# Substitutions in a minibinder against lipoate–protein ligase

The target, a lipoate–protein ligase from the TACK group (possibly a single domain of it): MGRCLIRREKEVDVIVEVDSGVIKRVLIGGDFFAFPEGRIDELQFRLIGAHVEEVRRIAESVLRNCEIVGVEKSDIIEALEKASSDN

The starting binder, 71 residues long: NRELSEEELRILETFRRNIKAVEESRKSRREKIKIIKAGYKQAARRAKRKGLNVEIVKEEMKEMIKEFMKQ

The predicted pose of the binder on its target:
């Protein structure tokens, strides 16, 4: 049985479900622009099956060449880490 | 003049703010348009996920995009 934790920073909304330290489901949203289209979907896909300790590494890799407007990349990464650690 | 919910207003206010941030960037006009259109899709999807009136939010955001395109 997985746990669902909701983490919201200013303009970043994250839901993460973790089971035994492994991410089973992740939803990243918020009032920010991300370009190219689909990069956030790719991040969500890459996080499924990853260990919670890999979250920062994966997010930094996927977002390296992504344009984010309205928040900082670090805001997204911090939200993901906090939502993952509350499991 | 239709009254918008607090969540609808928050999405629209943030969309307007993000367009201004794109306008002030050093990107080409073509890149700015691509970024704003991607942002439109993302905001519309978020409105739908939250159960908001997506069509009203889209209409308001389209007006902001038209305003940007006049420049």

The site centred on the target's strand residues Phe33, Phe35 and Val69, a hydrophobic patch bordered by charged side chains such as Lys10, Glu11, Asp31, Glu37 and Glu67. The binder met it mainly through its first two helices. All structures and binding effects described here were computed, not measured. Each trial modified the best design so far, called the parent, and was judged against it.

## Trial 1: R2L

The predicted effect of R2L was neutral for binding. Binder position 2 lay in the N-terminal loop, where neither arginine nor leucine kept any lasting contact with the target. That probably explains why trading a charge for a hydrophobic group mattered so little. The parent was retained.

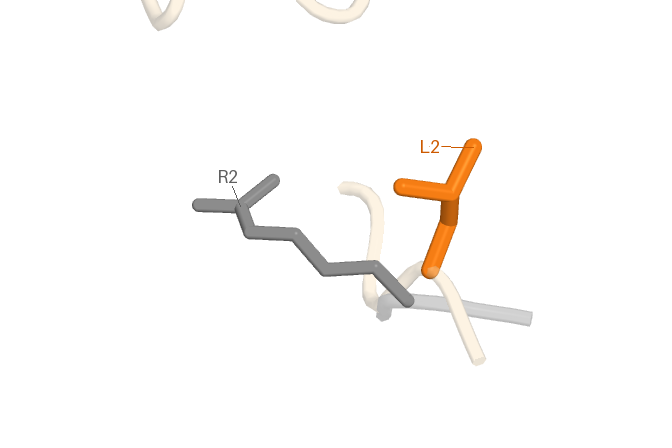
R2L is shown with the old side chain gray and the new one orange; target residues, blue in close-ups, are too distant to appear. The close-ups each come from a single predicted structure, whose polar contacts are dashed; some don't hold up in repeat predictions, and the text doesn't count them.

## Trial 2: R45F

R45F pushed predicted binding sharply downward. The binder's Arg45, on helix 2, had only grazed the target's Asp41, yet with phenylalanine there the binder could not be placed reliably. An aromatic ring may suit this acidic neighbourhood less than a flexible cation does, but so faint a contact did not explain so large a loss. The substitution was dropped.

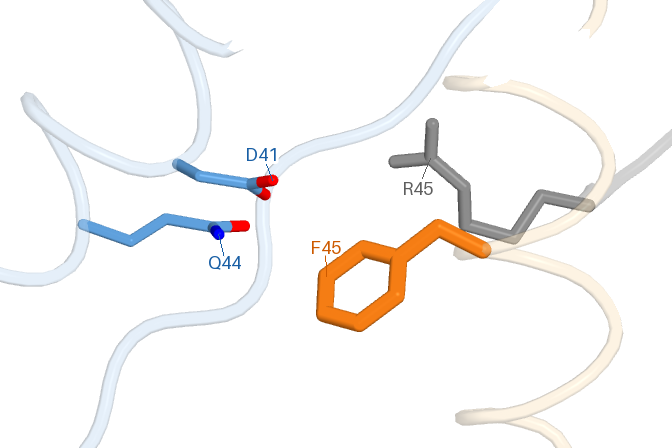
R45F is shown with the target's Asp41 and Gln44.

## Trial 3: R46N+R49I

In terms of modelled binding, R46N+R49I was a step backward from the parent. On binder helix 2, Arg46 had rested against the target's Gly30 and Asp31, forming a salt bridge with the latter. Asn46 instead hydrogen-bonded to the target's Glu11 and Gly30 backbone. The binder's Ile49 settled against the target's Ile15 and Leu27, whereas Arg49 had hardly engaged the surface.

The binder also shifted, and although it gained contacts elsewhere, its Gln42 lost a hydrogen bond to the backbone of the target's Ala34. The new interactions apparently did not repay those given up. Neither substitution was kept.

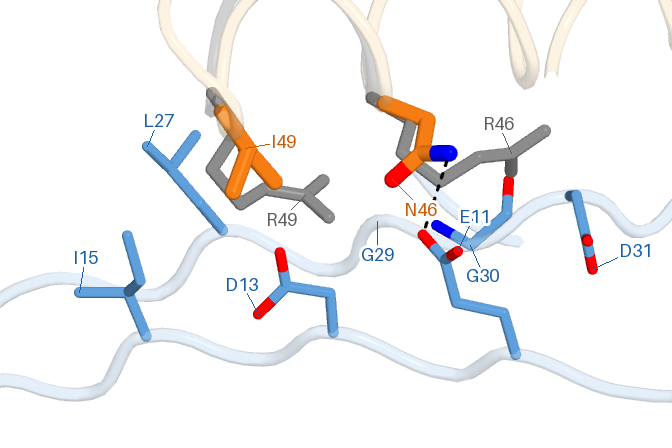
R46N+R49I is shown with the old binder overlaid on the new pose, near target residues including Glu11, Ile15, Leu27, Gly30 and Asp31.

## Trial 4: N1S

For this binder, N1S was computed to be binding-neutral. Neither asparagine nor serine at the tip of the chain engaged the target consistently, so there was little to gain or lose. The starting design remained the parent.

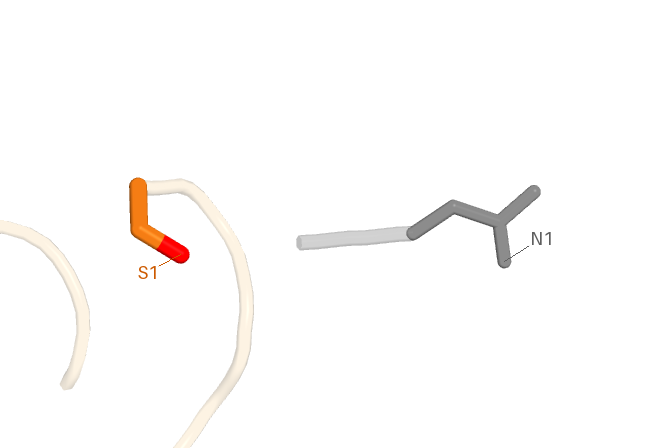
N1S is shown with the old binder overlaid on the new pose and no target residue near enough to draw.

## Trial 5: A21E+E31K

With A21E+E31K, binding to the target was predicted to be better. On binder helix 1, Ala21 had just reached the target's Val69, and the longer Glu21 packed against it. On helix 2, Glu31 had lacked a stable partner, while Lys31 lay against the target's Phe35 and formed a salt bridge with its Glu67.

Long charged side chains can use their methylene groups to cover hydrophobic surface while their tips stay hydrated or pair with another charge. Either substitution may have helped in this way, and both were carried forward.

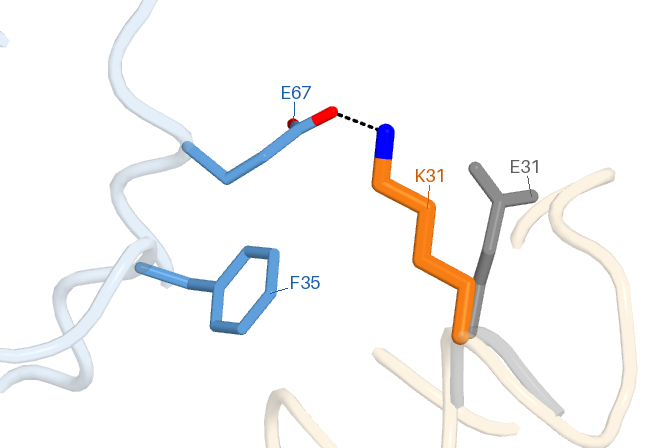
E31K is shown with the target's Phe35 and Glu67.

## Trial 6: I11F+F15W

For I11F+F15W, the predicted call was no real change in binding. On binder helix 1, Ile11 had brushed the target's Asp31, and Phe11 found no steady partner. Trp15 leaned on the target's Phe33, as Phe15 had. Elsewhere, the binder's Glu21 and Arg46 gained hydrogen bonds to the target backbone, while its Ile19 lost contact with the target's Phe33. The larger rings brought no evident net benefit, and the parent stayed.

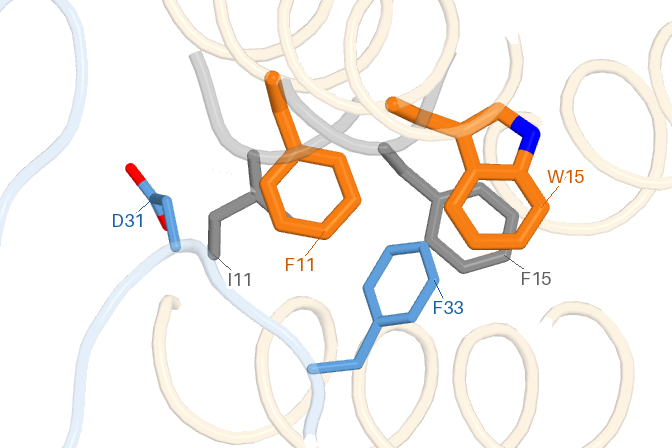
I11F+F15W is shown with the target's Asp31 and Phe33.

## Trial 7: Q42V

The computed effect of Q42V was strongly unfavorable for binding. Gln42, on binder helix 2, had packed against the target's Phe33 and Ala34 and hydrogen-bonded to the Ala34 backbone. Valine merely skimmed the target's Gly30 and Phe32.

Exposed backbone groups on a strand need polar partners when a binder displaces their water. Glutamine has both the reach and the amide for this job, and valine has neither, which likely accounts for the loss. Gln42 was retained.

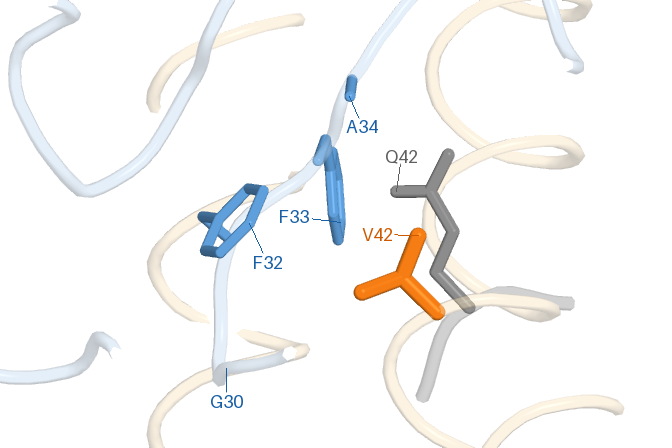
Q42V is shown with the target's Gly30, Phe32, Phe33 and Ala34.

## Trial 8: E21D+K41Q

E21D+K41Q moved expected binding downward. The binder's shorter Asp21 gave up packing against the target's Val69 and paired with its Lys10 instead. On helix 2, Lys41 had made both packing contact and a salt bridge with the target's Glu37, which neutral Gln41 scarcely reached. Either loss could have been responsible, and a new salt bridge from binder Arg10 to target Glu11 did not rescue the design. The pair was discarded.

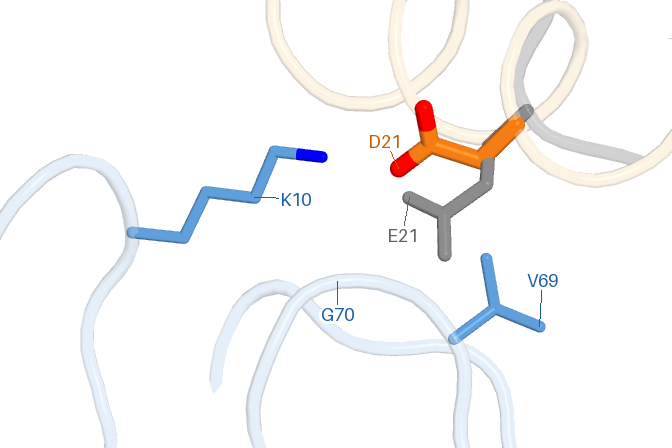
E21D is shown with the target's Lys10, Val69 and Gly70.

## Trial 9: N18D+R45N

In terms of predicted binding, N18D+R45N fell behind the parent. Asn18, on binder helix 1, had hydrogen-bonded to the backbone of the target's Asp31. Asp18 preserved the packing against the target's Phe33 and Val69 but lost that bond, plausibly because a carboxylate cannot donate a hydrogen bond as an amide can.

The binder's Asn45 also lost the arginine's light contact with target Asp41, while binder Arg10 gained a salt bridge to target Asp31. The cost could not be assigned to one substitution, and neither was kept.

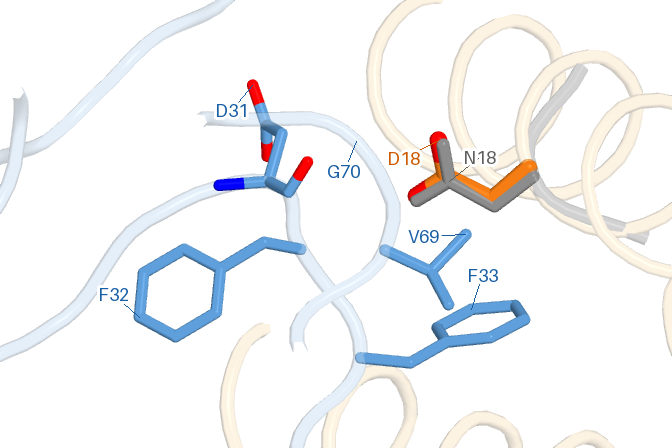
N18D is shown with the target's Asp31, Phe32, Phe33, Val69 and Gly70.

## Trial 10: I35L

For this binder, I35L hindered modelled binding. Ile35, on helix 2, had nestled against the target's Phe33, Phe35 and Glu67. Leucine touched the target's Phe35 and Val69 instead, and the binder's loop residue Lys27 stopped packing against target Glu67. Leucine and isoleucine are isomers, so the difference probably came from where the side chain branches. Ile35 stayed.

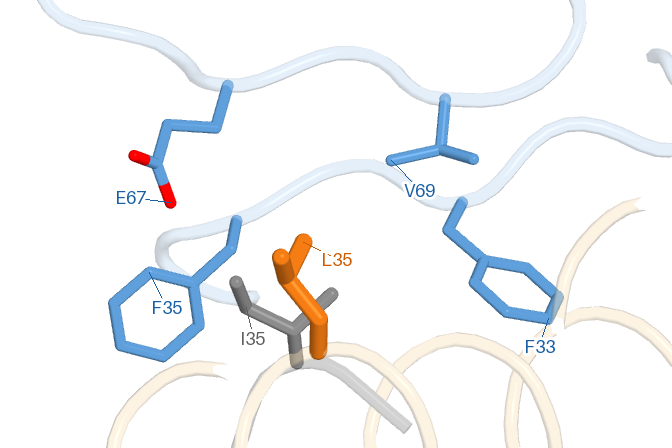
I35L is shown with the target's Phe33, Phe35, Glu67 and Val69.

## Trial 11: I19L+I35A

With I19L+I35A, binding was expected to be comparable to the parent's. Ile19, on binder helix 1, had shared the target's Phe33 with Ile35, but neither Leu19 nor Ala35 held a steady contact, and the binder adopted a different pose. These lost contacts did not explain the level outcome. Given the change of pose, the result was also no evidence that the isoleucines were dispensable in the original arrangement. The parent was unchanged.

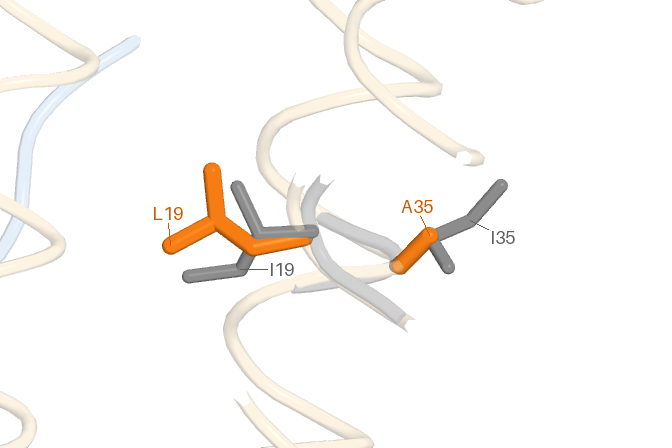
I19L+I35A is shown with the old binder overlaid on the new pose and no target residue within drawing range.

## Trial 12: I35T+R45V

The predicted effect of I35T+R45V was highly unfavorable for binding. The binder's Thr35 still touched the target's Phe33 and Phe35 and added a hydrogen bond to its Ala34 backbone, but no longer reached its Glu67. Val45 lay against target Gly29, whereas Arg45 had been near target Asp41.

The pose shifted, removing the packing of binder Gln42 against target Phe33 and of binder Arg46 against target Asp31. That displacement may have outweighed the local gains, and both substitutions were dropped.

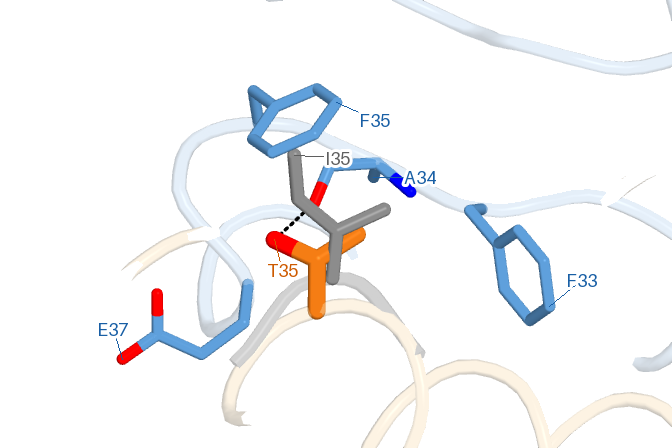
I35T is shown with the old binder overlaid on the new pose, beside the target's Phe33, Ala34, Phe35 and Glu37.

## Trial 13: T14S

T14S pushed computed binding upward. Threonine and serine at this position on binder helix 1 both packed against the target's Asp31, so the contacts did not explain the gain. Removing a methyl group while keeping the hydroxyl may have eased the fit against this polar loop. Ser14 became part of the parent.

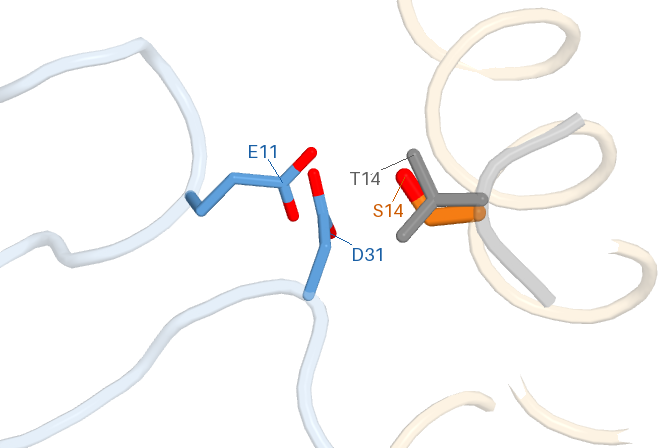
T14S is shown with the target's Glu11 and Asp31.

## Trial 14: R17E+A43T

In terms of predicted binding, R17E+A43T was an improvement over the parent. On binder helix 1, Arg17 had formed a salt bridge with the target's Glu11. Glu17 paired with the neighbouring target Lys10 and packed against it too. On helix 2, Thr43 lightly touched target Phe33, where Ala43 had made no steady contact.

Nearby, binder Arg10 now packed against target Glu11, and binder Glu13 against target Arg8. On the other hand, binder Glu7 came close to the like-charged target Glu11, and binder Gln42 lost its packing against target Phe33. The charge reversal may have matched this mixed-charge edge better, but it was never tested alone. Both substitutions were carried forward.

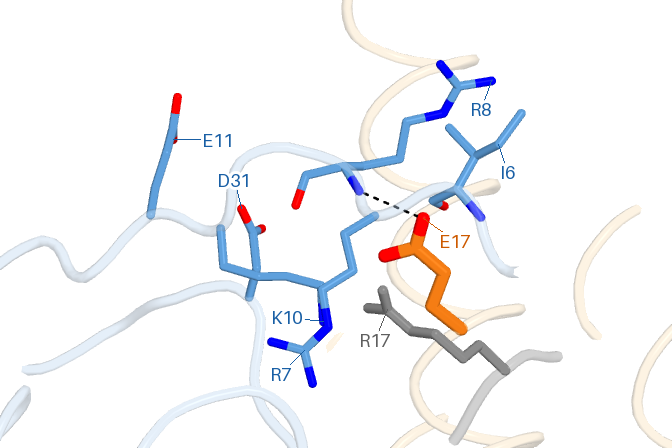
R17E is shown with target residues including Arg8, Lys10, Glu11 and Asp31.

## Trial 15: S14M+N18F

For this binder, S14M+N18F severely hindered predicted binding. In the parent, Ser14 now rested against the target's Lys10, while Asn18 hydrogen-bonded to that lysine and to the target's Asp31 backbone and packed against its Phe33 and Val69. With methionine and phenylalanine, no dependable pose emerged. Bulky nonpolar groups probably crowded a close polar junction, and the pair was rejected.

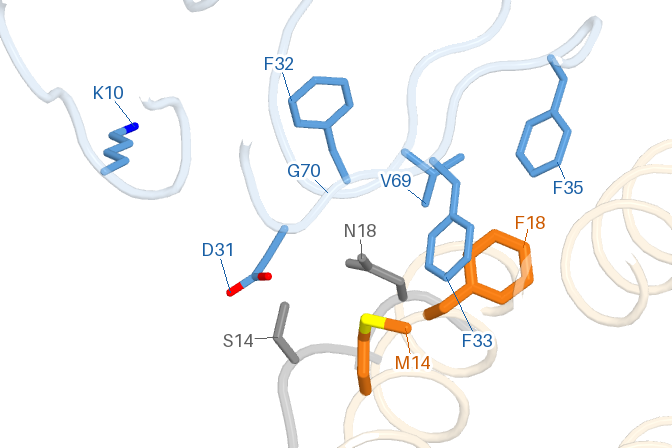
S14M+N18F is shown with target residues including Lys10, Asp31, Phe33 and Val69.

## Trial 16: N18Y

With N18Y, binding was expected to be far poorer. The binder again could not be placed with confidence, this time with Ser14 intact, so an aromatic residue at position 18 was enough to cause a large predicted loss. Together with the aspartate and phenylalanine variants, this suggested a need for both the small size and the hydrogen-bond donor of asparagine. The parent stood.

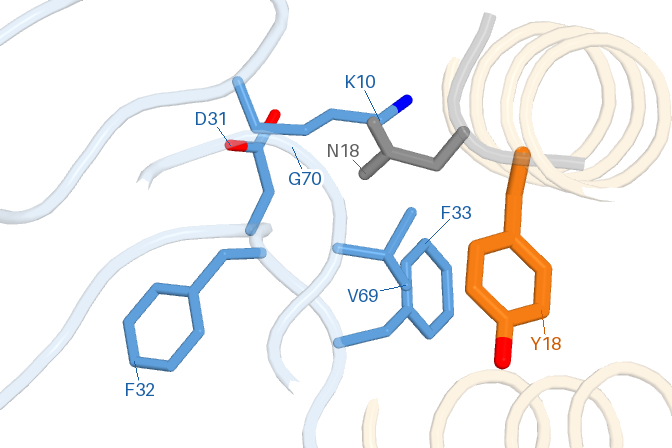
N18Y is shown with target residues including Lys10, Asp31, Phe33 and Val69.

## Trial 17: I35N+R45P

For I35N+R45P, the predicted call was greatly reduced binding. The parent's Ile35 had covered the target's Phe33, Phe35 and Glu67, and its Arg45 by now formed a salt bridge with target Asp41. Neither replacement maintained a contact, and the binder took up a different pose. Asparagine is a poor partner for an aromatic patch and proline tends to disrupt helices, so either could have contributed. Neither was kept.

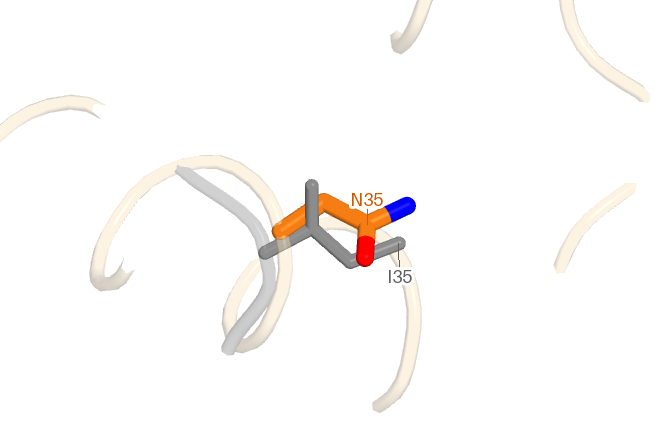
I35N is shown with the old binder overlaid on the new pose and no target residue close enough to appear.

## What this target wants from a binder

The best design came from trial 14, carried T14S+R17E+A21E+E31K+A43T, and had this sequence: NRELSEEELRILESFRENIKEVEESRKSRRKKIKIIKAGYKQTARRAKRKGLNVEIVKEEMKEMIKEFMKQ

It was predicted to bind far better than the starting design, and its interface was modelled with confidence.

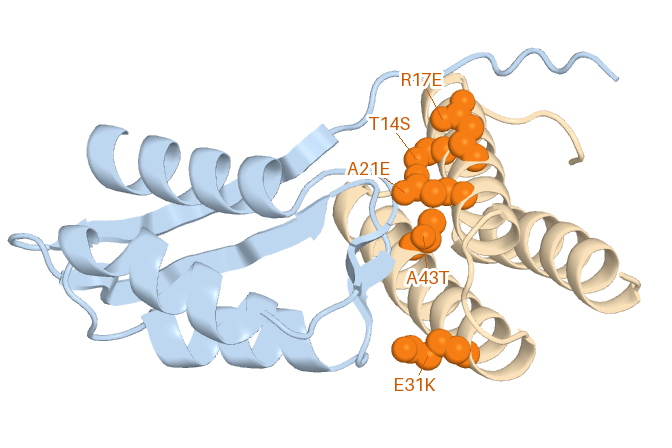
The final complex is shown with the target pale blue, the binder pale orange, and side chains that differ from the start as orange spheres.

The predictions favored hydrophobic cover for the target's Phe33, Phe35 and Val69, supplied by the binder's Phe15, Ile19, Val22 and Ile35, with isoleucine preferred to leucine at 35. Beside this patch they favored amides that reached the target backbone: binder Asn18 to target Asp31, and binder Gln42 to target Ala34. At binder position 14, serine was preferred to threonine.

Around the rim, the favored design used long charged side chains. Its Glu17 met target Lys10, Lys27 and Lys31 met target Glu67, Lys41 met target Glu37, and Arg45 met target Asp41. Its Arg46 faced the target's Glu11, Asp13 and Asp31, while its Glu21 lay against target Val69.

The predictions argued most directly against aromatic residues at binder positions 18 and 45 and against valine at 42. Paired substitutions also cautioned against polar residues at 35 and against removing the positive charges at 41, 45 and 46. Changes at the N-terminus and larger rings at 11 and 15 offered no predicted gain.